Target: the bacterial tRNA threonylcarbamoyladenosine biosynthesis protein TsaE.

Target sequence: MKFITENISQTKKIAKDLAGKFILMAAKERVPRGAVIIALLGELGSGKTTFVQGFAHGFNIKKKIISPTFVLMRKFNLNNLPFKYFYHIDCYRINNPRELLGLGLEEIFKDPQNIILIEWADKIRQILPRGTNQIFLKHIGEKKREIIFKLSKTDLKK

Starting nanobody, numbered sequentially along the chain: QVQLQESGGGLVQAGGSLRLSCAASGRTSSILQMGWFRQAPGKEREFVAAISWSAGRTYDADSVKGRFAISRDNAKNTVYLQMNSLKPEDTAVYYCAAQSIISRNQDPSLYEYWGQGTQVTVSS

Folding the sequences together gives this model.
Amino acid sequence: MKFITENISQTKKIAKDLAGKFILMAAKERVPRGAVIIALLGELGSGKTTFVQGFAHGFNIKKKIISPTFVLMRKFNLNNLPFKYFYHIDCYRINNPRELLGLGLEEIFKDPQNIILIEWADKIRQILPRGTNQIFLKHIGEKKREIIFKLSKTDLKK
Amino acid sequence: QVQLQESGGGLVQAGGSLRLSCAASGRTSSILQMGWFRQAPGKEREFVAAISWSAGRTYDADSVKGRFAISRDNAKNTVYLQMNSLKPEDTAVYYCAAQSIISRNQDPSLYEYWGQGTQVTVSS
């Protein structure tokens, strides 16, 4: 699926709608699987943090989401949803993926109660599970963004 | 939401040892990292040690590296600070802290929950 957005509000709307899709899919899912993992891929200024903000609004997270240089991972409790926890991970400063393994990332990835959004996910490609959803963001104009969803075929076939 | 209670402080001679404990209660499922900070009179609060909640990865300040060890007991929701080879300059109020984030820098402003502190006094 491919989208062209003309402004920040449109990018947030697409992200919020995607969060709603995963909520509905998880509510229907009977067979446990690992966490829902979404990899954000794109250059600096491509709209990844804007996408994260819109996605988090889909879970009724009202607090402003920022990606300070020093923050690697943030956990949010979710209420009355099929997911119990939302994780925002920012790999911008990761040089070695083993840094995240030391934080228990493998156990986080295995828990189907988790939904996880990873900025700069290409930095940790070798530790991402099979079935990771990919979202490509591209700057194509001053306020225009191209957003491509490559969602897991396992999620699509259910 | 999260309450932190320190214990184990006291008076000890230089070269001695103490073990601090911090029990976490309340909605502890949101915690990703716990740590210890200290504040000496007239100084700013400084980082001592931290431990990640799930994997047990530890972080130590250079001033205590090799002398202090942080650990966690998952069953008791408790974090420990083993302090060995104590020096008079280790004299401070020690604070337990917890946060729902992981960062490379151990900035006190990133920690959401704090204990009331426990006094450690090292006599020469």
């Amino acid at each position: 699926m491919k989208f062209i957005t003309e402004n920040i509000s449109q990018t947030k709307k697409i992200a919020k709608d995607l969060a709603g899709k995963f909520i509905l899919m998880a509510a229907k899912e009977r067979v446990p699987r690992g966490a829902v993992i979404i990899a954000l891929l794109g250059e600096l200024g491509s709209g990844k943090t804007t996408f994260v903000q819109g996605f988090a609004h889909g879970f009724n997270i009202k607090k402003k989401i920022i990606s300070p240089t020093f923050v690697l991972m943030r956990k949010f409790n979710l209420n009355n949803l099929p997911f119990k926890y939302f994780y925002h991970i920012d790999c911008y400063r990761i040089n070695n993926p083993r840094e995240l393994l030391g934080l228990g990332l493998e156990e986080i990835f295995k828990d189907p109660q988790n939904i996880i959004l990873i900025e700069w996910a290409d930095k940790i490609r070798q530790i991402l599970p099979r079935g990771t959803n990919q979202i490509f963001l591209k700057h194509i104009g001053e306020k225009k963004r191209e957003i491509i969803f490559k969602l897991s075929k396992t999620d699509l076939k259910k | 939401q999260v309450q932190l209670q320190e214990s184990g402080g006291g008076l000890v001679q230089a070269g001695g040892s103490l073990r601090l404990s911090c029990a976490a209660s309340g909605r502890t499922s949101s915690i990703l990292q716990m740590g210890w900070f200290r504040q000496a009179p007239g100084k700013e609060r400084e980082f001592v040690a931290a431990i990640s909640w799930s994997a047990g990865r530890t972080y130590d300040a250079d001033s205590v590296k090799g002398r202090f060890a942080i650990s966690r007991d998952n069953a008791k929701n408790t974090v420990y600070l083993q302090m060995n080879s104590l020096k008079p300059e280790d004299t401070a109020v020690y604070y337990c802290a917890a946060q729902s984030i992981i960062s490379r820098n151990q900035d006190p402003s990133l920690y959401e929950y704090w204990g009331q502190g426990t006094q450690v006094t090292v006599s020469s």

All structures and binding outcomes here are computed predictions, and none has been measured in an experiment.

## Trial 1

Is the target predicted to be bound less tightly after Asn105→Met in the binder's CDR3?

Result: Yes, less tightly. Neither version is placed reliably on the target, so contacts cannot explain the drop. The starting design remains the parent, the design on which the next swaps are made.

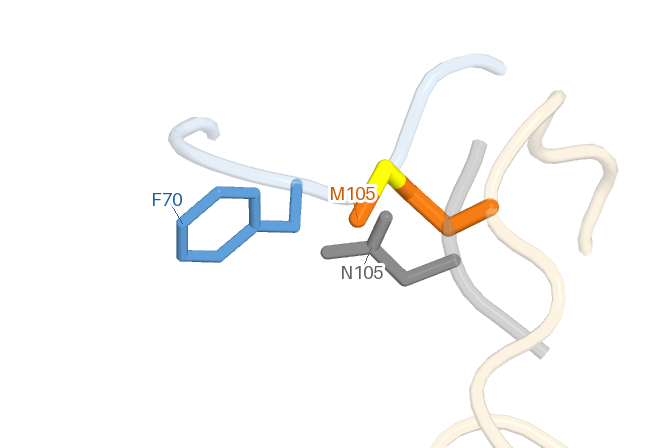
Asn105→Met near target Phe70, with the old side chain gray, the new one orange and target residues blue. In every panel, a dashed line is a polar contact in that particular model; some don't hold up in repeat predictions, and the text doesn't count them.

## Trial 2

In what direction, if any, does Ser30→Ile in CDR1 move predicted binding?

Result: Upward. The binder now settles into a credible pose, with Ile30 against target Asn77. The larger, nonpolar side chain probably supplies packing surface that serine lacks. This variant becomes the parent.

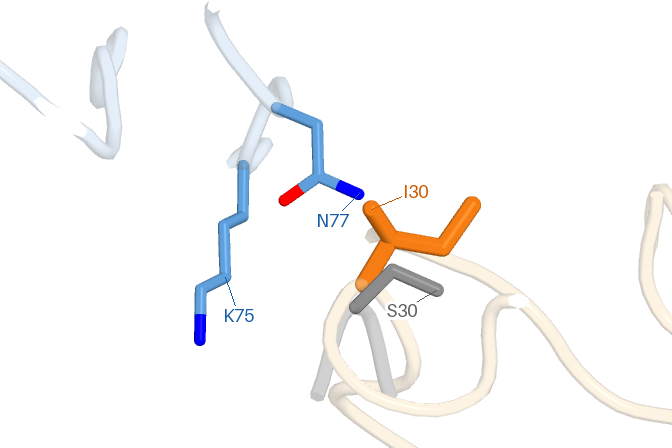
Ser30→Ile beside target Lys75 and Asn77.

## Trial 3

Is modelled binding preserved, improved or reduced following Ile101→Gln, Ile102→Ser and Asn105→Asp in CDR3?

Result: Roughly preserved. Gln101 still lies against target Val71 and Arg74 and adds a hydrogen bond to the latter. Ser102 keeps the backbone hydrogen bonds to target Leu72 and Met73 but stops packing against them, while Asp105 stays on target Phe70. Gain and loss may cancel, and the parent stays.

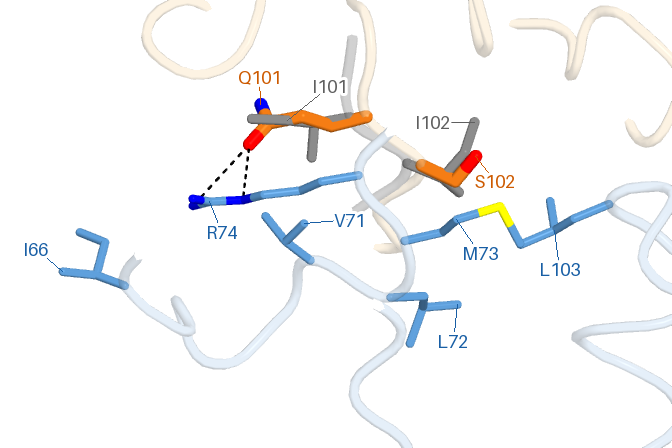
Ile102→Ser and Ile101→Gln with target Val71 to Arg74 and Leu103.

## Trial 4

Do Ile30→Val, Leu32→Thr and Ile102→Phe weaken or strengthen the predicted association?

Result: They weaken it greatly, leaving no dependable pose. In the parent, Ile30 meets target Asn77, Leu32 covers target Met73 to Lys75, and Ile102 rests on target Leu72, Met73 and Leu103. Smaller CDR1 side chains or the bulky CDR3 ring could spoil this fit.

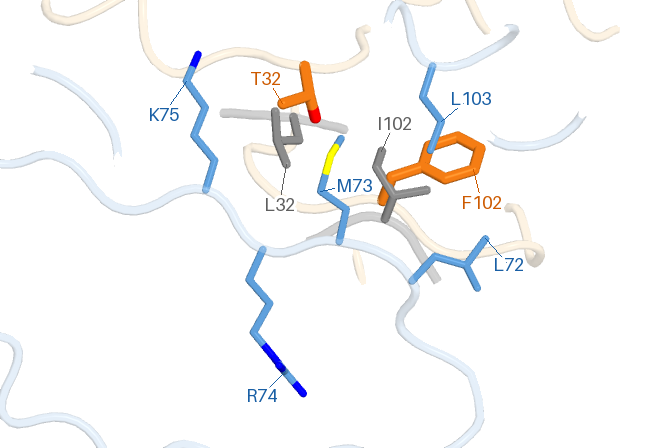
Ile102→Phe and Leu32→Thr with target Leu72 to Lys75 and Leu103.

## Trial 5

Is looser binding expected after Ser29→Lys, Leu32→Tyr and Ser100→Thr?

Result: Yes, far looser, and the binder's placement becomes uncertain. All three parent residues meet target Lys75, the serines through backbone hydrogen bonds and leucine through packing. Larger side chains may crowd this spot, though no single swap can be blamed.

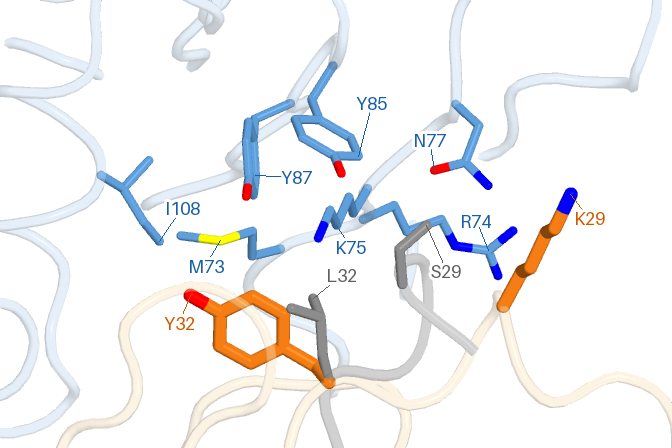
Leu32→Tyr and Ser29→Lys near target Met73, Lys75 and Tyr85.

## Trial 6

Which way, if any, do Arg27→Leu, Leu32→Lys and Ser54→Asp move computed binding?

Result: Sharply downward, with no trustworthy pose. In the parent, Arg27 only grazes target Asn77, and Ser54 in CDR2 hydrogen-bonds to the backbone of target Leu103. Lys32 would put positive charge where leucine lies against target Arg74 and Lys75, one plausible cause.

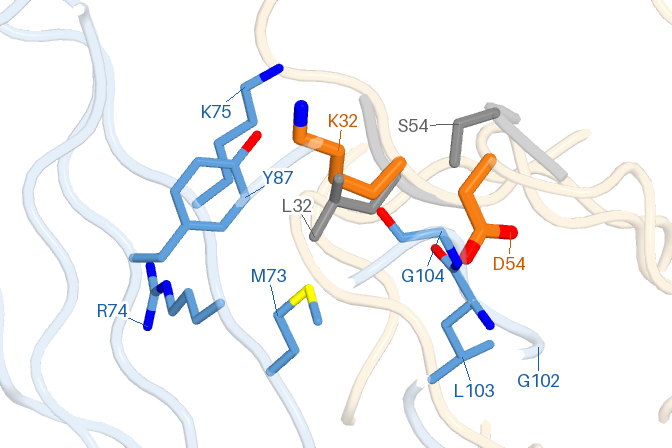
Leu32→Lys and Ser54→Asp, overlaid on the parent's pose, near target Arg74, Lys75 and Leu103.

## Trial 7

Is predicted binding preserved, improved or reduced following Arg27→Glu, Ile101→Met and Leu110→Tyr?

Result: Improved. Glu27, like the arginine, only brushes target Asn77, and the flexible Met101 keeps isoleucine's contacts with target Val71 and Arg74. Position 110 in CDR3 shifts from target Phe70 to Val71, and the binder's Glu112 gains a salt bridge to target Lys63. CDR3 may be better seated, and all three swaps carry forward.

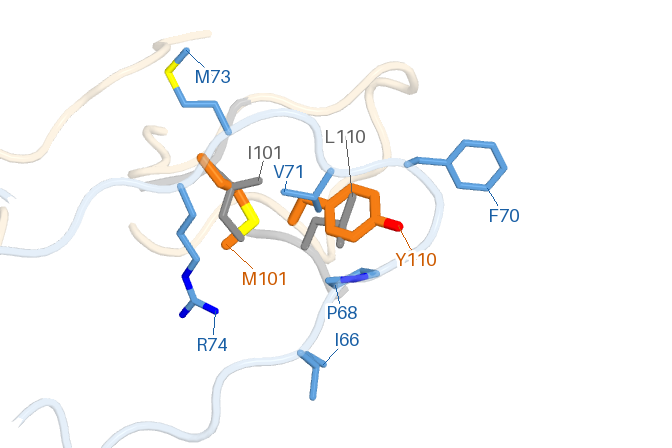
Ile101→Met and Leu110→Tyr with target Phe70, Val71 and Arg74.

## Trial 8

Do Ser54→Arg and Arg57→Lys in CDR2, with Arg104→Leu in CDR3, weaken or strengthen the modelled association?

Result: They strengthen it. Arg54 trades serine's hydrogen bond for a salt bridge to target Glu107 and packing against Glu107 and Ile108, despite approaching the target's positive Lys75. Lys57 remains peripheral.

Leu104 gives up a salt bridge to target Glu99 and a hydrogen bond to target Arg93, but now packs against target Phe70 as well as Leu72 and Arg93. The binder's Ser103 slips off target Val71. The new charge pair and nonpolar contact plausibly outweigh the losses, and this variant becomes the parent.

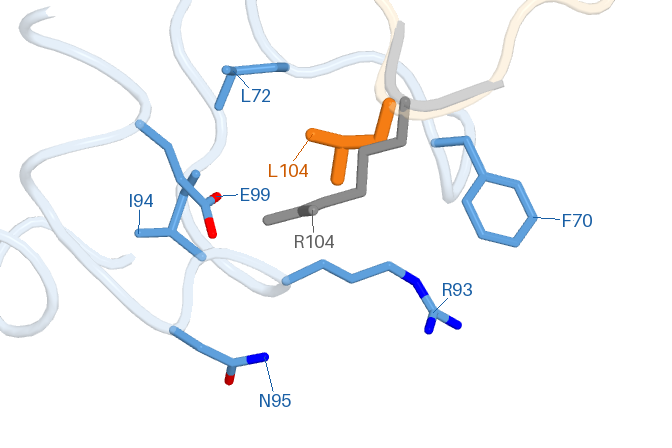
Arg104→Leu among target Phe70, Leu72, Arg93 and Glu99.

## Trial 9

Is the target predicted to be held less tightly after Asp107→Glu in CDR3?

Result: No, about equally tightly. Neither acidic side chain makes lasting contact. Nearby, Ser103 regains target Val71, while Leu104 loses target Leu72 and Tyr110 loses a contact with target Phe70. The parent is unchanged.

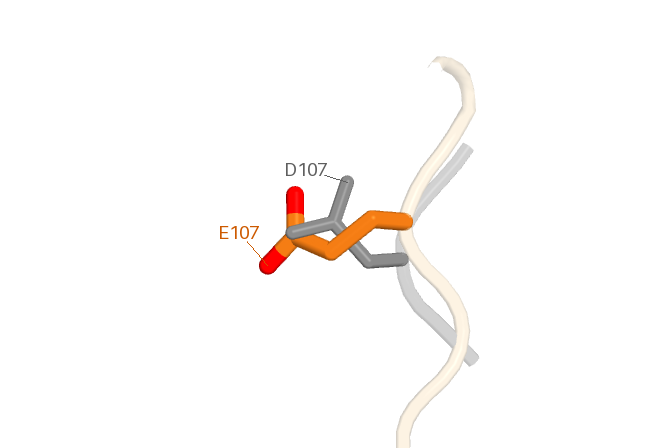
Asp107→Glu, with no target residue near enough to draw.

## Trial 10

In what direction, if any, do Met101→Ile, Ser103→Leu and Glu112→Thr move expected binding?

Result: Far downward. Ile101 keeps methionine's partners and Leu103 rests on target Val71, but neutral Thr112 cannot keep the salt bridge to target Lys63. That loss is a reasonable suspect, although this trial does not isolate it.

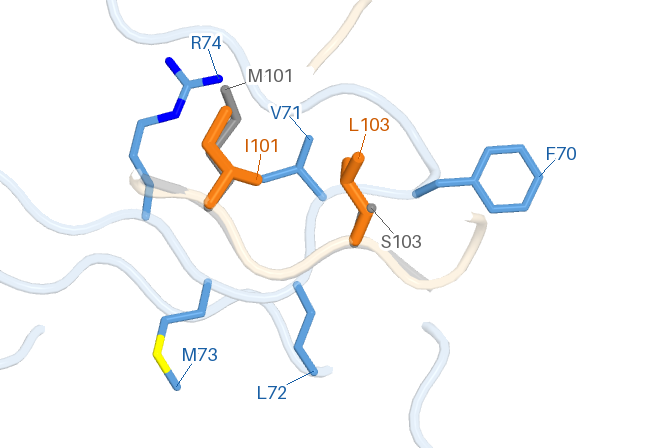
Met101→Ile and Ser103→Leu along target Phe70 to Arg74.

## Trial 11

Is computed binding preserved, improved or reduced following Ser100→Lys?

Result: Greatly reduced. The backbone hydrogen bond to target Lys75 survives, but the new positive charge sits near target Lys63. Leu104 also loses target Leu72 and Arg93, and Tyr110 loses target Phe70, suggesting that repulsion or added bulk disturbs much of CDR3.

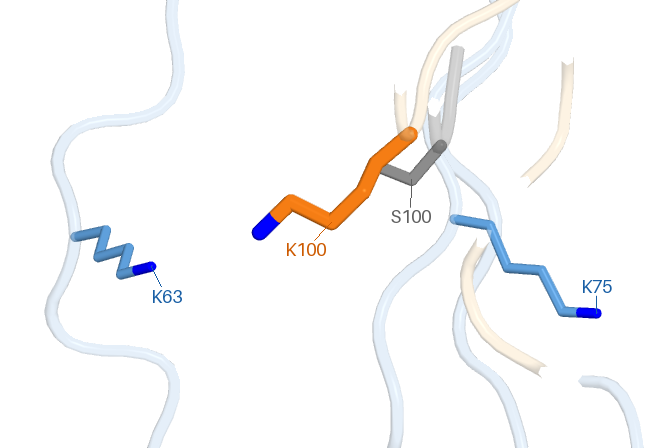
Ser100→Lys with target Lys63 and Lys75.

## Trial 12

Does Leu104→Val weaken or strengthen the predicted association?

Result: It weakens it. Valine keeps both the backbone hydrogen bond and the packing with target Phe70, but no longer touches target Leu72 or Arg93. Both side chains are nonpolar, so the cost probably comes from valine's shorter reach.

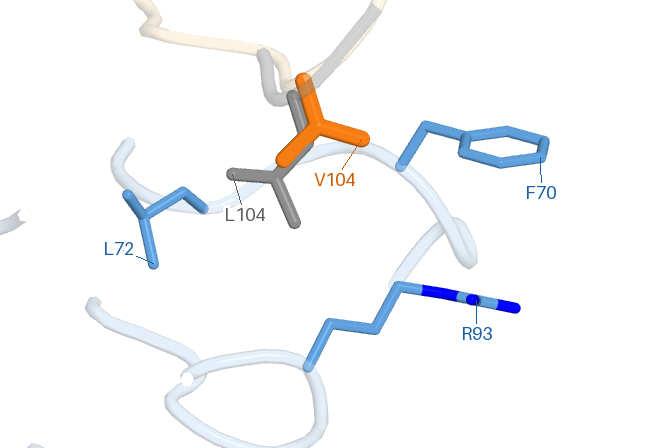
Leu104→Val with target Phe70, Leu72 and Arg93.

## Trial 13

Is binding modelled as less tight after Leu32→Phe, Ser52→Lys and Ile102→Val?

Result: Yes, much less tight, and no convincing pose emerges. In the parent, Leu32 and Ile102 share target Met73, while Ser52 skims target Gly102 and Leu103. Reshaping this largely nonpolar contact, or placing a charge beside it, could be responsible.

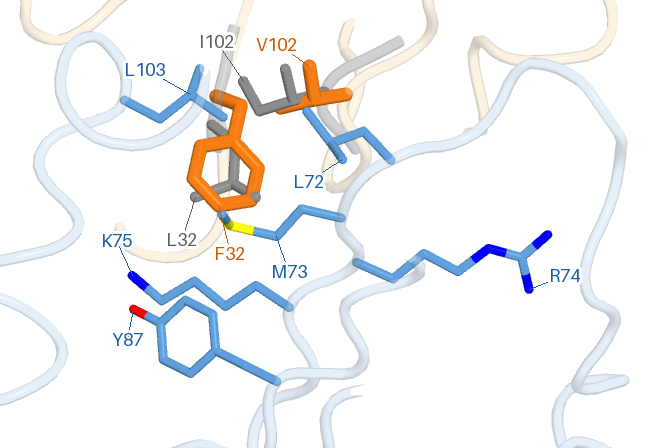
Ile102→Val and Leu32→Phe near target Met73, Lys75 and Leu103.

## Trial 14

Which way, if any, do Ala55→Ser, Met101→Val and Ile102→Leu move predicted binding?

Result: Steeply downward. All three positions keep their partners, and Ser55 even adds a hydrogen bond to the backbone of target Gly102. The contacts do not explain the loss.

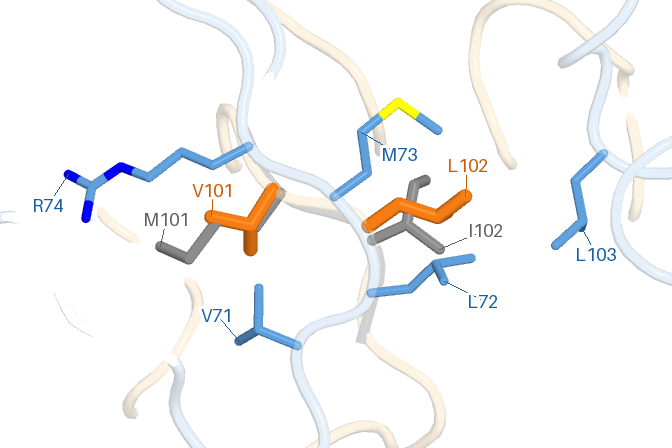
Ile102→Leu and Met101→Val with target Val71 to Arg74 and Leu103.

## Trial 15

Is expected binding preserved, improved or reduced following Glu27→Arg, Ser29→Phe and Ile102→Val?

Result: Much reduced. The binder adopts a different pose, with Arg27 pairing with target Glu146, Phe29 lying on the patch around target Phe136, and Val102 near target Leu41 and Leu128. Phenylalanine lacks the hydroxyl with which Ser29 bonds to target Tyr85, which may help dislodge the earlier pose.

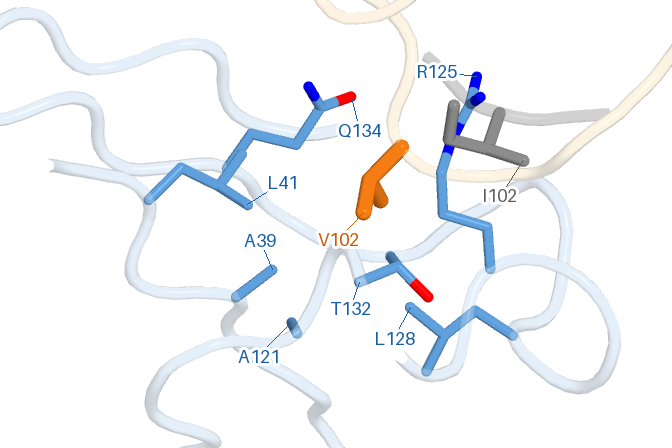
Ile102→Val, with the parent overlaid on the variant's pose, near target Leu41, Leu128 and Gln134.

## Trial 16

Do Ser29→Lys, Ile30→Gln and Leu104→Val weaken or strengthen the computed association?

Result: They weaken it greatly. Lys29 keeps its backbone bond to target Lys75 but loses target Tyr85, and Gln30 hardly meets the target stretch from Lys75 to Asn77 that isoleucine covers. Val104 again falls short, and Glu112 loses its bridge to target Lys63. The drop exceeds that from Val104 alone, suggesting that the CDR1 swaps add harm.

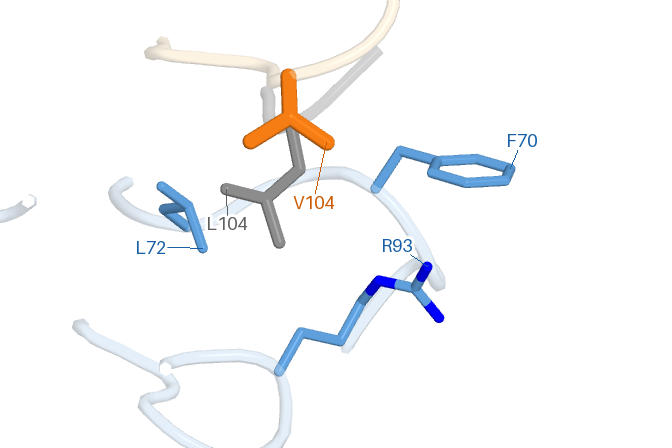
Leu104→Val beside target Phe70, Leu72 and Arg93.

## Trial 17

Is the target predicted to be bound less tightly after Ser52→Leu, Ala55→Val and Asp107→Glu?

Result: No, more tightly. Leu52 packs against target Leu103, which serine only skims, and Val55 offers that same leucine more nonpolar surface than alanine does. Glu107 makes no lasting contact and changes little alone, so the CDR2 pair probably accounts for the gain. All three swaps are kept.

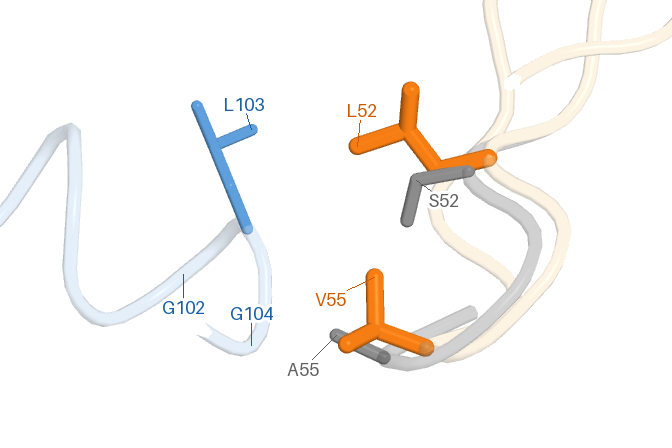
Ala55→Val and Ser52→Leu with target Gly102, Leu103 and Gly104.

## Trial 18

In what direction, if any, do Gln99→Arg, Leu104→Arg and Gln106→Phe move modelled binding?

Result: It stays about level. Binder positions 99 and 106 make no stable contact before or after. Arg104 keeps the backbone bond to target Phe70, and exchanges packing against target Phe70 and Arg93 for a salt bridge to target Glu99. Ser103 adds a hydrogen bond to target Phe70's backbone. The trade appears even, and the parent stays.

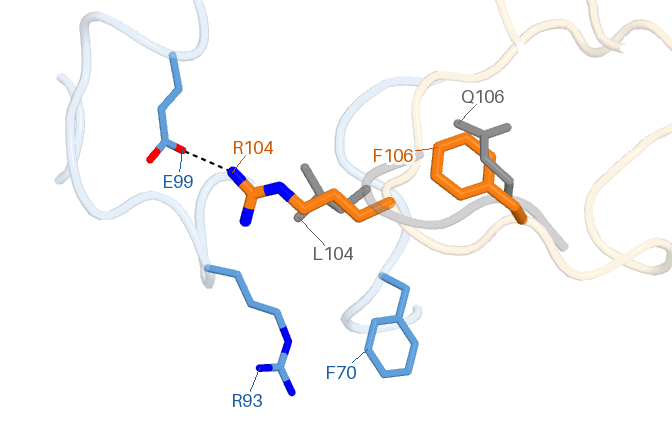
Leu104→Arg and Gln106→Phe with target Phe70, Arg93 and Glu99.

## What the predictions favor

The best design comes from trial 17: QVQLQESGGGLVQAGGSLRLSCAASGETSIILQMGWFRQAPGKEREFVAAILWRVGKTYDADSVKGRFAISRDNAKNTVYLQMNSLKPEDTAVYYCAAQSMISLNQEPSYYEYWGQGTQVTVSS

It carries Arg27→Glu, Ser30→Ile, Ser52→Leu, Ser54→Arg, Ala55→Val, Arg57→Lys, Ile101→Met, Arg104→Leu, Asp107→Glu and Leu110→Tyr. It is predicted to bind far better than the start, with moderate confidence in the interface.

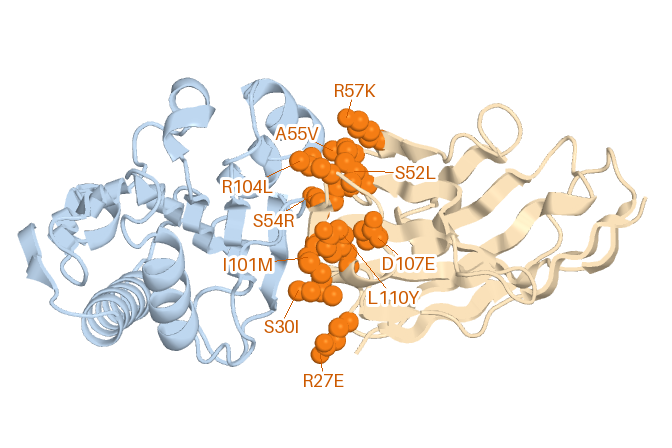
The final complex, with the target pale blue, the binder pale orange and side chains that differ from the start as orange spheres.

The predictions favor a CDR3 whose backbone at 100, 102 and 104 pairs with the target between Phe70 and Lys75. The preferred side chains are a small Ser100, nonpolar Met101 and Ile102, and a residue at 104 with more reach than valine. Tyr110 rests on target Val71, and the acidic Glu112 pairs with a target cation, Lys63 earlier and Arg74 in the final model.

In CDR1, they favor Ser29 hydrogen-bonded to target Tyr85, with aliphatic Ile30 and Leu32 along target Met73 to Asn77. In CDR2, they favor nonpolar Leu52 and Val55 against target Leu103, and positive Arg54 facing target Glu107.

They disfavor lysine at binder position 100 and valine at 104. Every variant that replaces Ser29, Leu32 or Glu112, or puts Phe, Val or Leu at 102, also fares far worse, though always alongside other swaps, so these are changes to avoid on less direct evidence.